The target was a tail fiber protein.

Target sequence: MIGLGLNIWRNQAGSRLGPELVVNGDFSNGATGWTLGTNWAVSAGLLVATAAAQDSFTKTTAGVVIAGKSYQIKIDAPAYTSGGWKVLLEGGANVFGDKTGSGSFTAIVPVTVTGSLYIWANALLTAAFDNVSVREVLPPT

Starting nanobody, numbered sequentially along the chain: QVQLQESGGGLVQAGGSLRLSCAVSGISVSDIIAYWYRQAPGKQRELVAIITTEGNTNYADSAKGRFTISRDNTKNTVYLQMDNLKPEDTAVYYCNAMSRRGSYWGQGTQVTVSS

Folding the sequences together gives this model.
């Protein structure tokens, strides 16, 4: 498969992406499309955790990933005060690893369990999130 | 160039009151979530109060009924009104602003409550 393996990095950089699957991922429409845990709220177009207990979370209300497919997943964490966080898919896959800071994160992940995306407090969390995106990485043509 | 400056701390007798101010520059208080924290000697910093951009407030159990967070958009300032002060309220008090641009801290103001 020499021609198909020309350059995996270039294929991934030029990969065809499906449509955006996250409803209201920029939080411009309040909490629409999101199920908020205790001490999670939308304020000023941000998803904000304020002293959110370990293992509390906010999730997409609808499922956004399907088992057997791969997805590009993005999140911004523009403001971080304290605690720990992670992004999980249904079934517990940890998309970006454990985080204790701000930043912008992108990953392409294969999915084994159909369901939602979770933004999850690892420790007592005070931080803000924005620009959550899930798009299928379409198979090569 | 977001900057926060606390003021209004000092020495007060138990049962007394203080109002702390957090002057904000470089961003509007209408665009931040504002927090008050405190740190007593030998203790970890603890959350005291929050006011969201929508004006919703919440308080730590130790502050409920005695402390009030507020803001004045005209003065671009966040306040913490502290009533019925106790020696246990002795701490350095910090304001924090959370915004799309990041999380910003003031330098703190000392509050000392004598018995």

All structures and binding changes here came from computational predictions, and none was measured.

The first mutant carried M98W in the binder's CDR3, where Met98 lay against the target's Ala79, Thr126, Ala127 and Ala128. The mutation seemed to diminish predicted affinity sharply. The nanobody could no longer be placed reliably, perhaps because tryptophan was too bulky for that patch. The starting design remained the template, the best design so far.

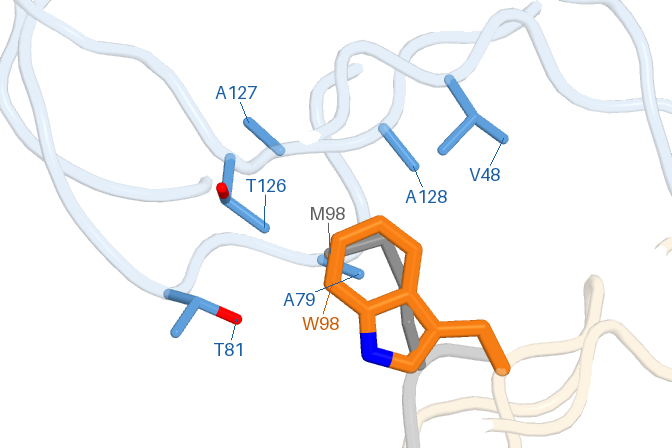
M98W, with the old side chain in gray, the new one in orange, and target residues including Ala79, Thr126 and Ala128 in blue. Dashes in these pictures mark polar contacts in a single prediction; only those that persist from model to model count as bonds in the text.

Next came I33L in CDR1 and R100K in CDR3. Ile33 touched the target's Ser43, while Arg100 hydrogen-bonded to the target backbone at Ala44 and Gly45 and formed a salt bridge with Asp130. With both mutations, engagement was predicted to be enhanced, and this became the template. Leu33 additionally reached the target's Val48. Lys100 lost the Ala44 bond, kept the other links and rested against Gly45 and Leu46. The added packing may have outweighed losses elsewhere (binder Met98 to Ala128, binder Ser103 to Thr81), though neither mutation could be credited alone.

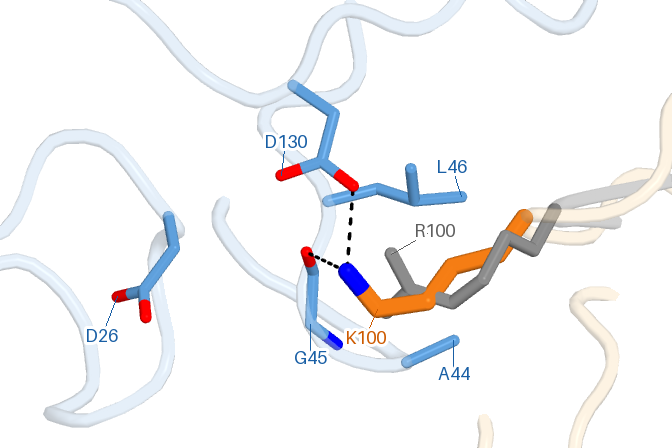
R100K beside the target's Ala44, Gly45, Leu46 and Asp130.

Y35L replaced a CDR1 tyrosine that hydrogen-bonded to the target's Thr50 and leaned on both Thr50 and Thr126. Honestly, in the prediction this mutant looked like a big step backward. No dependable binding arrangement emerged, plausibly because leucine lacked both the ring's reach and its hydroxyl.

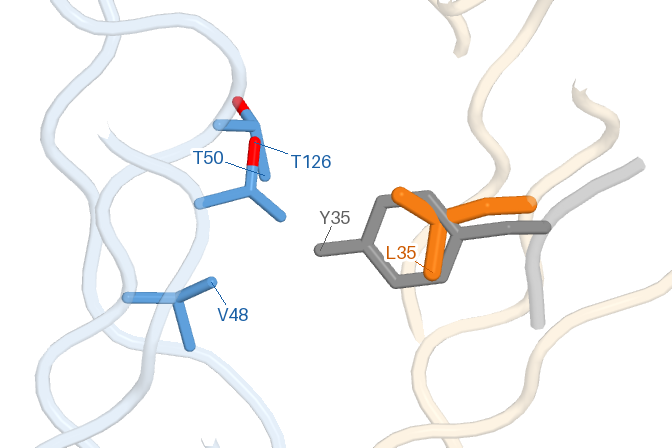
Y35L with the target's Val48, Thr50 and Thr126.

In CDR2, I50L altered another binder residue in contact with the target's Thr50. Predicted binding went up against the template, and the mutation was kept. Leu50 met the same threonine, so the contacts alone did not explain the gain.

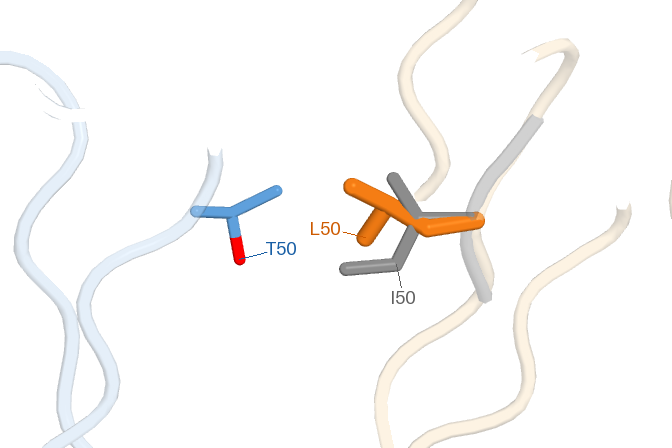
The binder's I50L next to the target's Thr50.

T53A trimmed a CDR2 threonine that bonded to the target's Ser43 through both backbone and side chain, and also touched Ala44 and bonded to its backbone. The mutation seemed to enhance predicted affinity and joined the template. Ala53 retained just the backbone bond to Ser43 and the contact with Ala44. The hydroxyl's bonds may not have repaid the cost of stripping away its water.

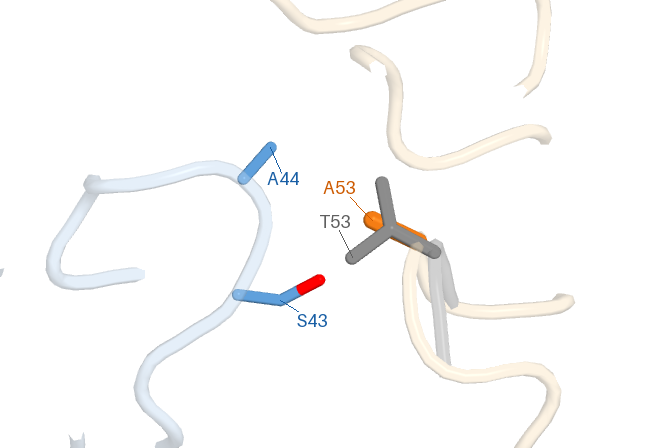
T53A alongside the target's Ser43 and Ala44.

T52Q and E54H changed the flanking binder residues. Thr52 only grazed the target's Ser43, whereas Glu54 sat against it and made a hydrogen bond. With this pair, modelled engagement was impaired. Gln52 settled against Ser43, but His54 found no lasting partner. Losing the glutamate's bond was a plausible cause, although the two effects were not separated.

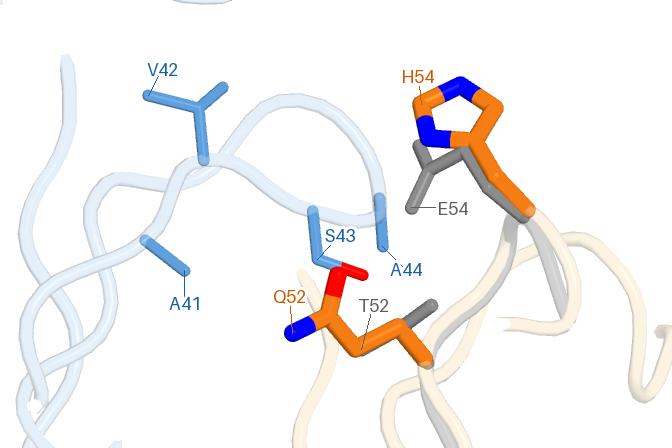
E54H and T52Q near the target's Val42, Ser43 and Ala44.

Another mutant combined T52V with G102A in CDR3. Both original residues made only glancing contact, Thr52 with the target's Ser43 and Gly102 with its Pro78 and Ala79. The computed result looked like a major setback. The contacts hardly changed and offered no explanation. Possibly a loop depended on glycine's flexibility or threonine's hydroxyl for its shape.

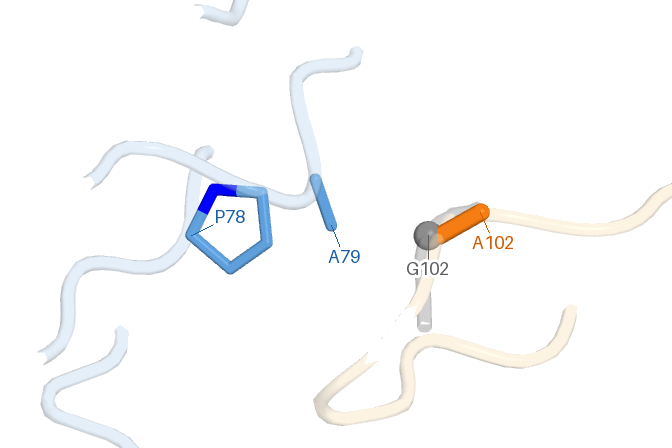
G102A with the target's Pro78 and Ala79.

Y35Q put a flexible polar side chain in place of the binder tyrosine that touched and hydrogen-bonded to the target's Thr50. Predicted binding fell far below the template's. Gln35 lost Thr50 and merely brushed Thr126, suggesting that a polar group was of little use without the ring to position it.

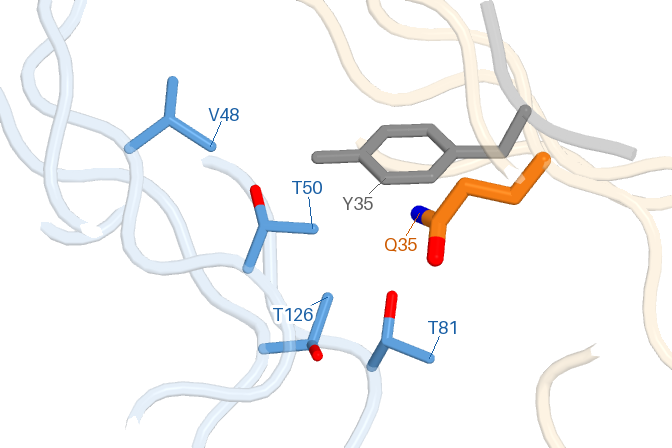
Y35Q among the target's Val48, Thr50, Thr81 and Thr126.

Y35W exchanged the same Thr50-bonded tyrosine for a larger aromatic residue. This seemed to diminish computed affinity greatly. Trp35 lay against the target's Thr50 and Thr126 but made no hydrogen bond. Together with leucine and glutamine, it implied that the site needed both a ring and a well-placed hydroxyl.

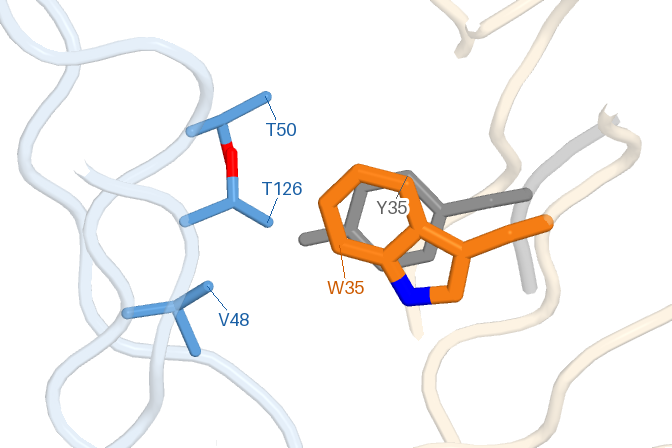
Y35W beside the target's Val48, Thr50 and Thr126.

D31A, L33M, M98F and S103N arrived together. In CDR1, Asp31 skimmed the target's Ala44, and Leu33 touched Ser43 and Val48. In CDR3, Met98 contacted the target's Ala79, Thr126 and Ala127, and Ser103 also met Ala79. Engagement was predicted to be enhanced, and all four entered the template.

Phe98 kept methionine's partners and added the target's Val48, Thr81 and Ala128. Asn103 stayed on Ala79 and gained hydrogen bonds to the target's Thr81 and Tyr80 backbone. Ala31 remained peripheral, and Met33 held only Val48. Phenylalanine may have filled a space that tryptophan overfilled, with asparagine securing its edge, but no mutation was tested alone.

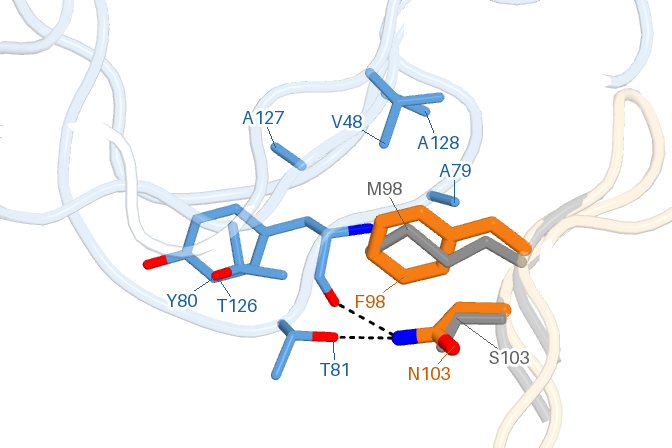
M98F and S103N with target residues including Val48, Ala79, Tyr80, Thr81 and Ala128.

The next mutant carried I32F, M33L, S99R and K100H. Ile32 lightly touched the target's Ala44, Met33 rested on Val48, and Ser99 grazed Leu46, Pro78 and Ala79. Lys100 paired with the target's Asp130, bonded to the backbone of Asp26 and Gly45, and lay along Gly45 and Leu46. In the prediction, this looked like a long step backward. The binder had no trustworthy placement. Losing lysine's network was a likely contributor, though the bulkier residues at 32 and 99 could also have interfered.

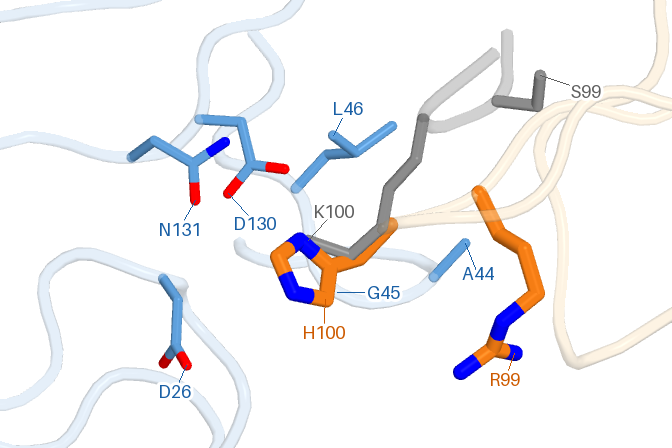
K100H and S99R near the target's Asp26, Gly45, Leu46 and Asp130.

E54D shortened the binder glutamate bonded to the target's Ser43, while K100F replaced the lysine paired with Asp130. Modelled binding dropped steeply against the template, and no convincing complex formed. Phenylalanine could supply neither a salt bridge nor side-chain hydrogen bonds, and aspartate may have fallen short of Ser43.

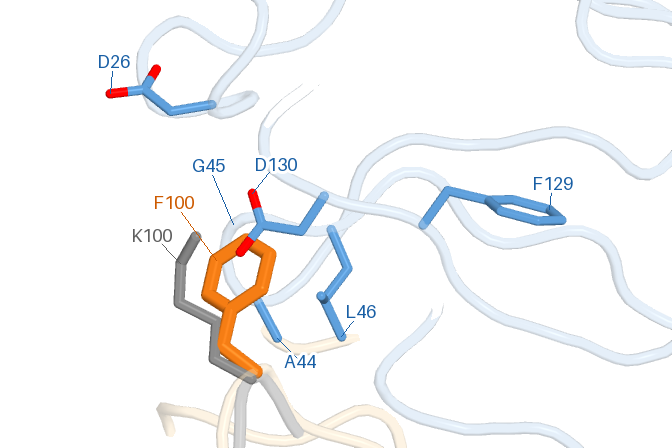
K100F overlaid on the template's pose, with the target's Asp26, Gly45, Leu46 and Asp130.

L50Y introduced a ring where the binder's Leu50 met the target's Thr50. It seemed to leave predicted affinity about intact, and the template kept leucine. Tyr50 touched the same threonine and gained no partners. Since both residues fared better than isoleucine, this position may have cared less about size than about avoiding a branch next to the backbone.

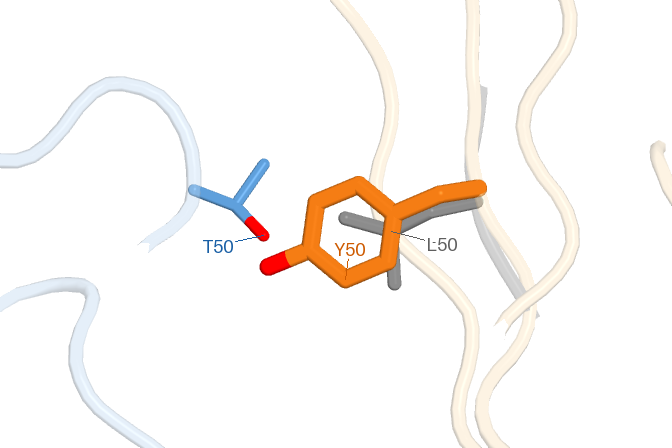
The binder's L50Y beside the target's Thr50.

I32V and K100N changed the binder isoleucine that brushed the target's Ala44 and the lysine that engaged Asp26, Gly45, Leu46 and Asp130. With these mutations, engagement was predicted to be severely impaired. The nanobody's position became uncertain. Asparagine, short and neutral, probably could not stand in for lysine, although valine's share of the loss was unknown.

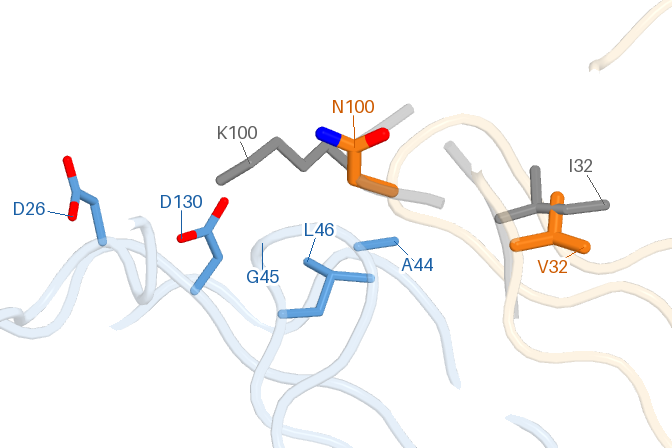
K100N and I32V with the target's Asp26, Ala44, Gly45 and Asp130.

K100H was then made alone, replacing the lysine that bridged to the target's Asp130 and bonded to the Asp26 and Gly45 backbone. Honestly, its predicted binding looked much worse. His100 held on only to the target's Leu46, with the salt bridge and hydrogen bonds gone. This isolated the importance of position 100 and suggested that a shorter, mostly uncharged ring could not satisfy those polar partners.

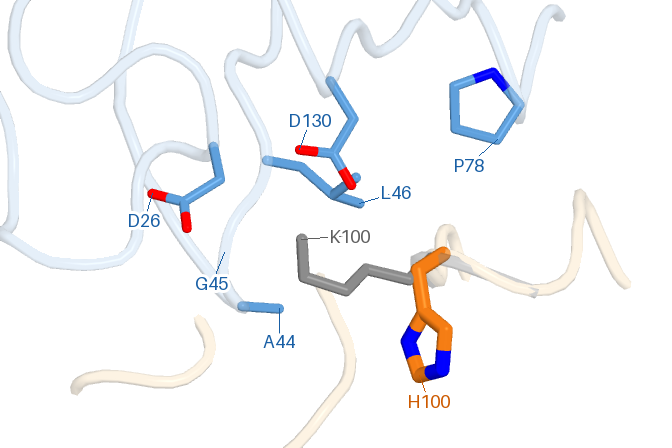
K100H amid the target's Asp26, Gly45, Leu46 and Asp130.

The best design overall carried D31A, I33M, I50L, T53A, M98F, R100K and S103N. It was predicted to bind far better than the starting nanobody, with a confidently modelled interface.

Final sequence: QVQLQESGGGLVQAGGSLRLSCAVSGISVSAIMAYWYRQAPGKQRELVALITAEGNTNYADSAKGRFTISRDNTKNTVYLQMDNLKPEDTAVYYCNAFSKRGNYWGQGTQVTVSS

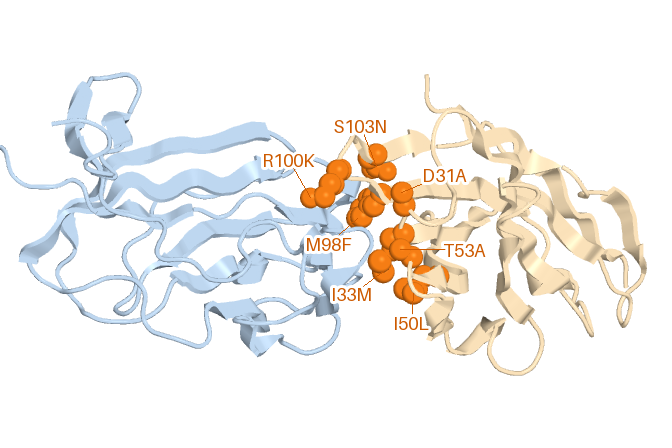
The whole final complex, with the target in pale blue, the binder in pale orange and the side chains changed from the start as orange spheres.

For this target, the predictions favored a binder built around three positions. Position 100 called for a long, positively charged side chain, lysine in the best design, to reach the target's Asp130 and nearby backbone oxygens. Position 35 called for tyrosine, whose ring and hydroxyl both engaged the target's Thr50. Position 98 suited a hydrophobic residue of moderate bulk, with phenylalanine covering the target's Val48, Ala79, Thr81 and Thr126 through Ala128.

Around these, the favored binder placed Asn103 in hydrogen bonds with the target's Tyr80 backbone and Thr81, Met33 against Val48, and leucine or tyrosine at 50 against Thr50. Its CDR2 met the target's Ser43 and Ala44 with a small Ala53 between Thr52 and Glu54.

The predictions argued against tryptophan at 98, against leucine, glutamine or tryptophan at 35, and against giving up the positive charge at 100. They also suggested caution with the binder's Thr52, Glu54 and Gly102, although those were only ever changed alongside another mutation.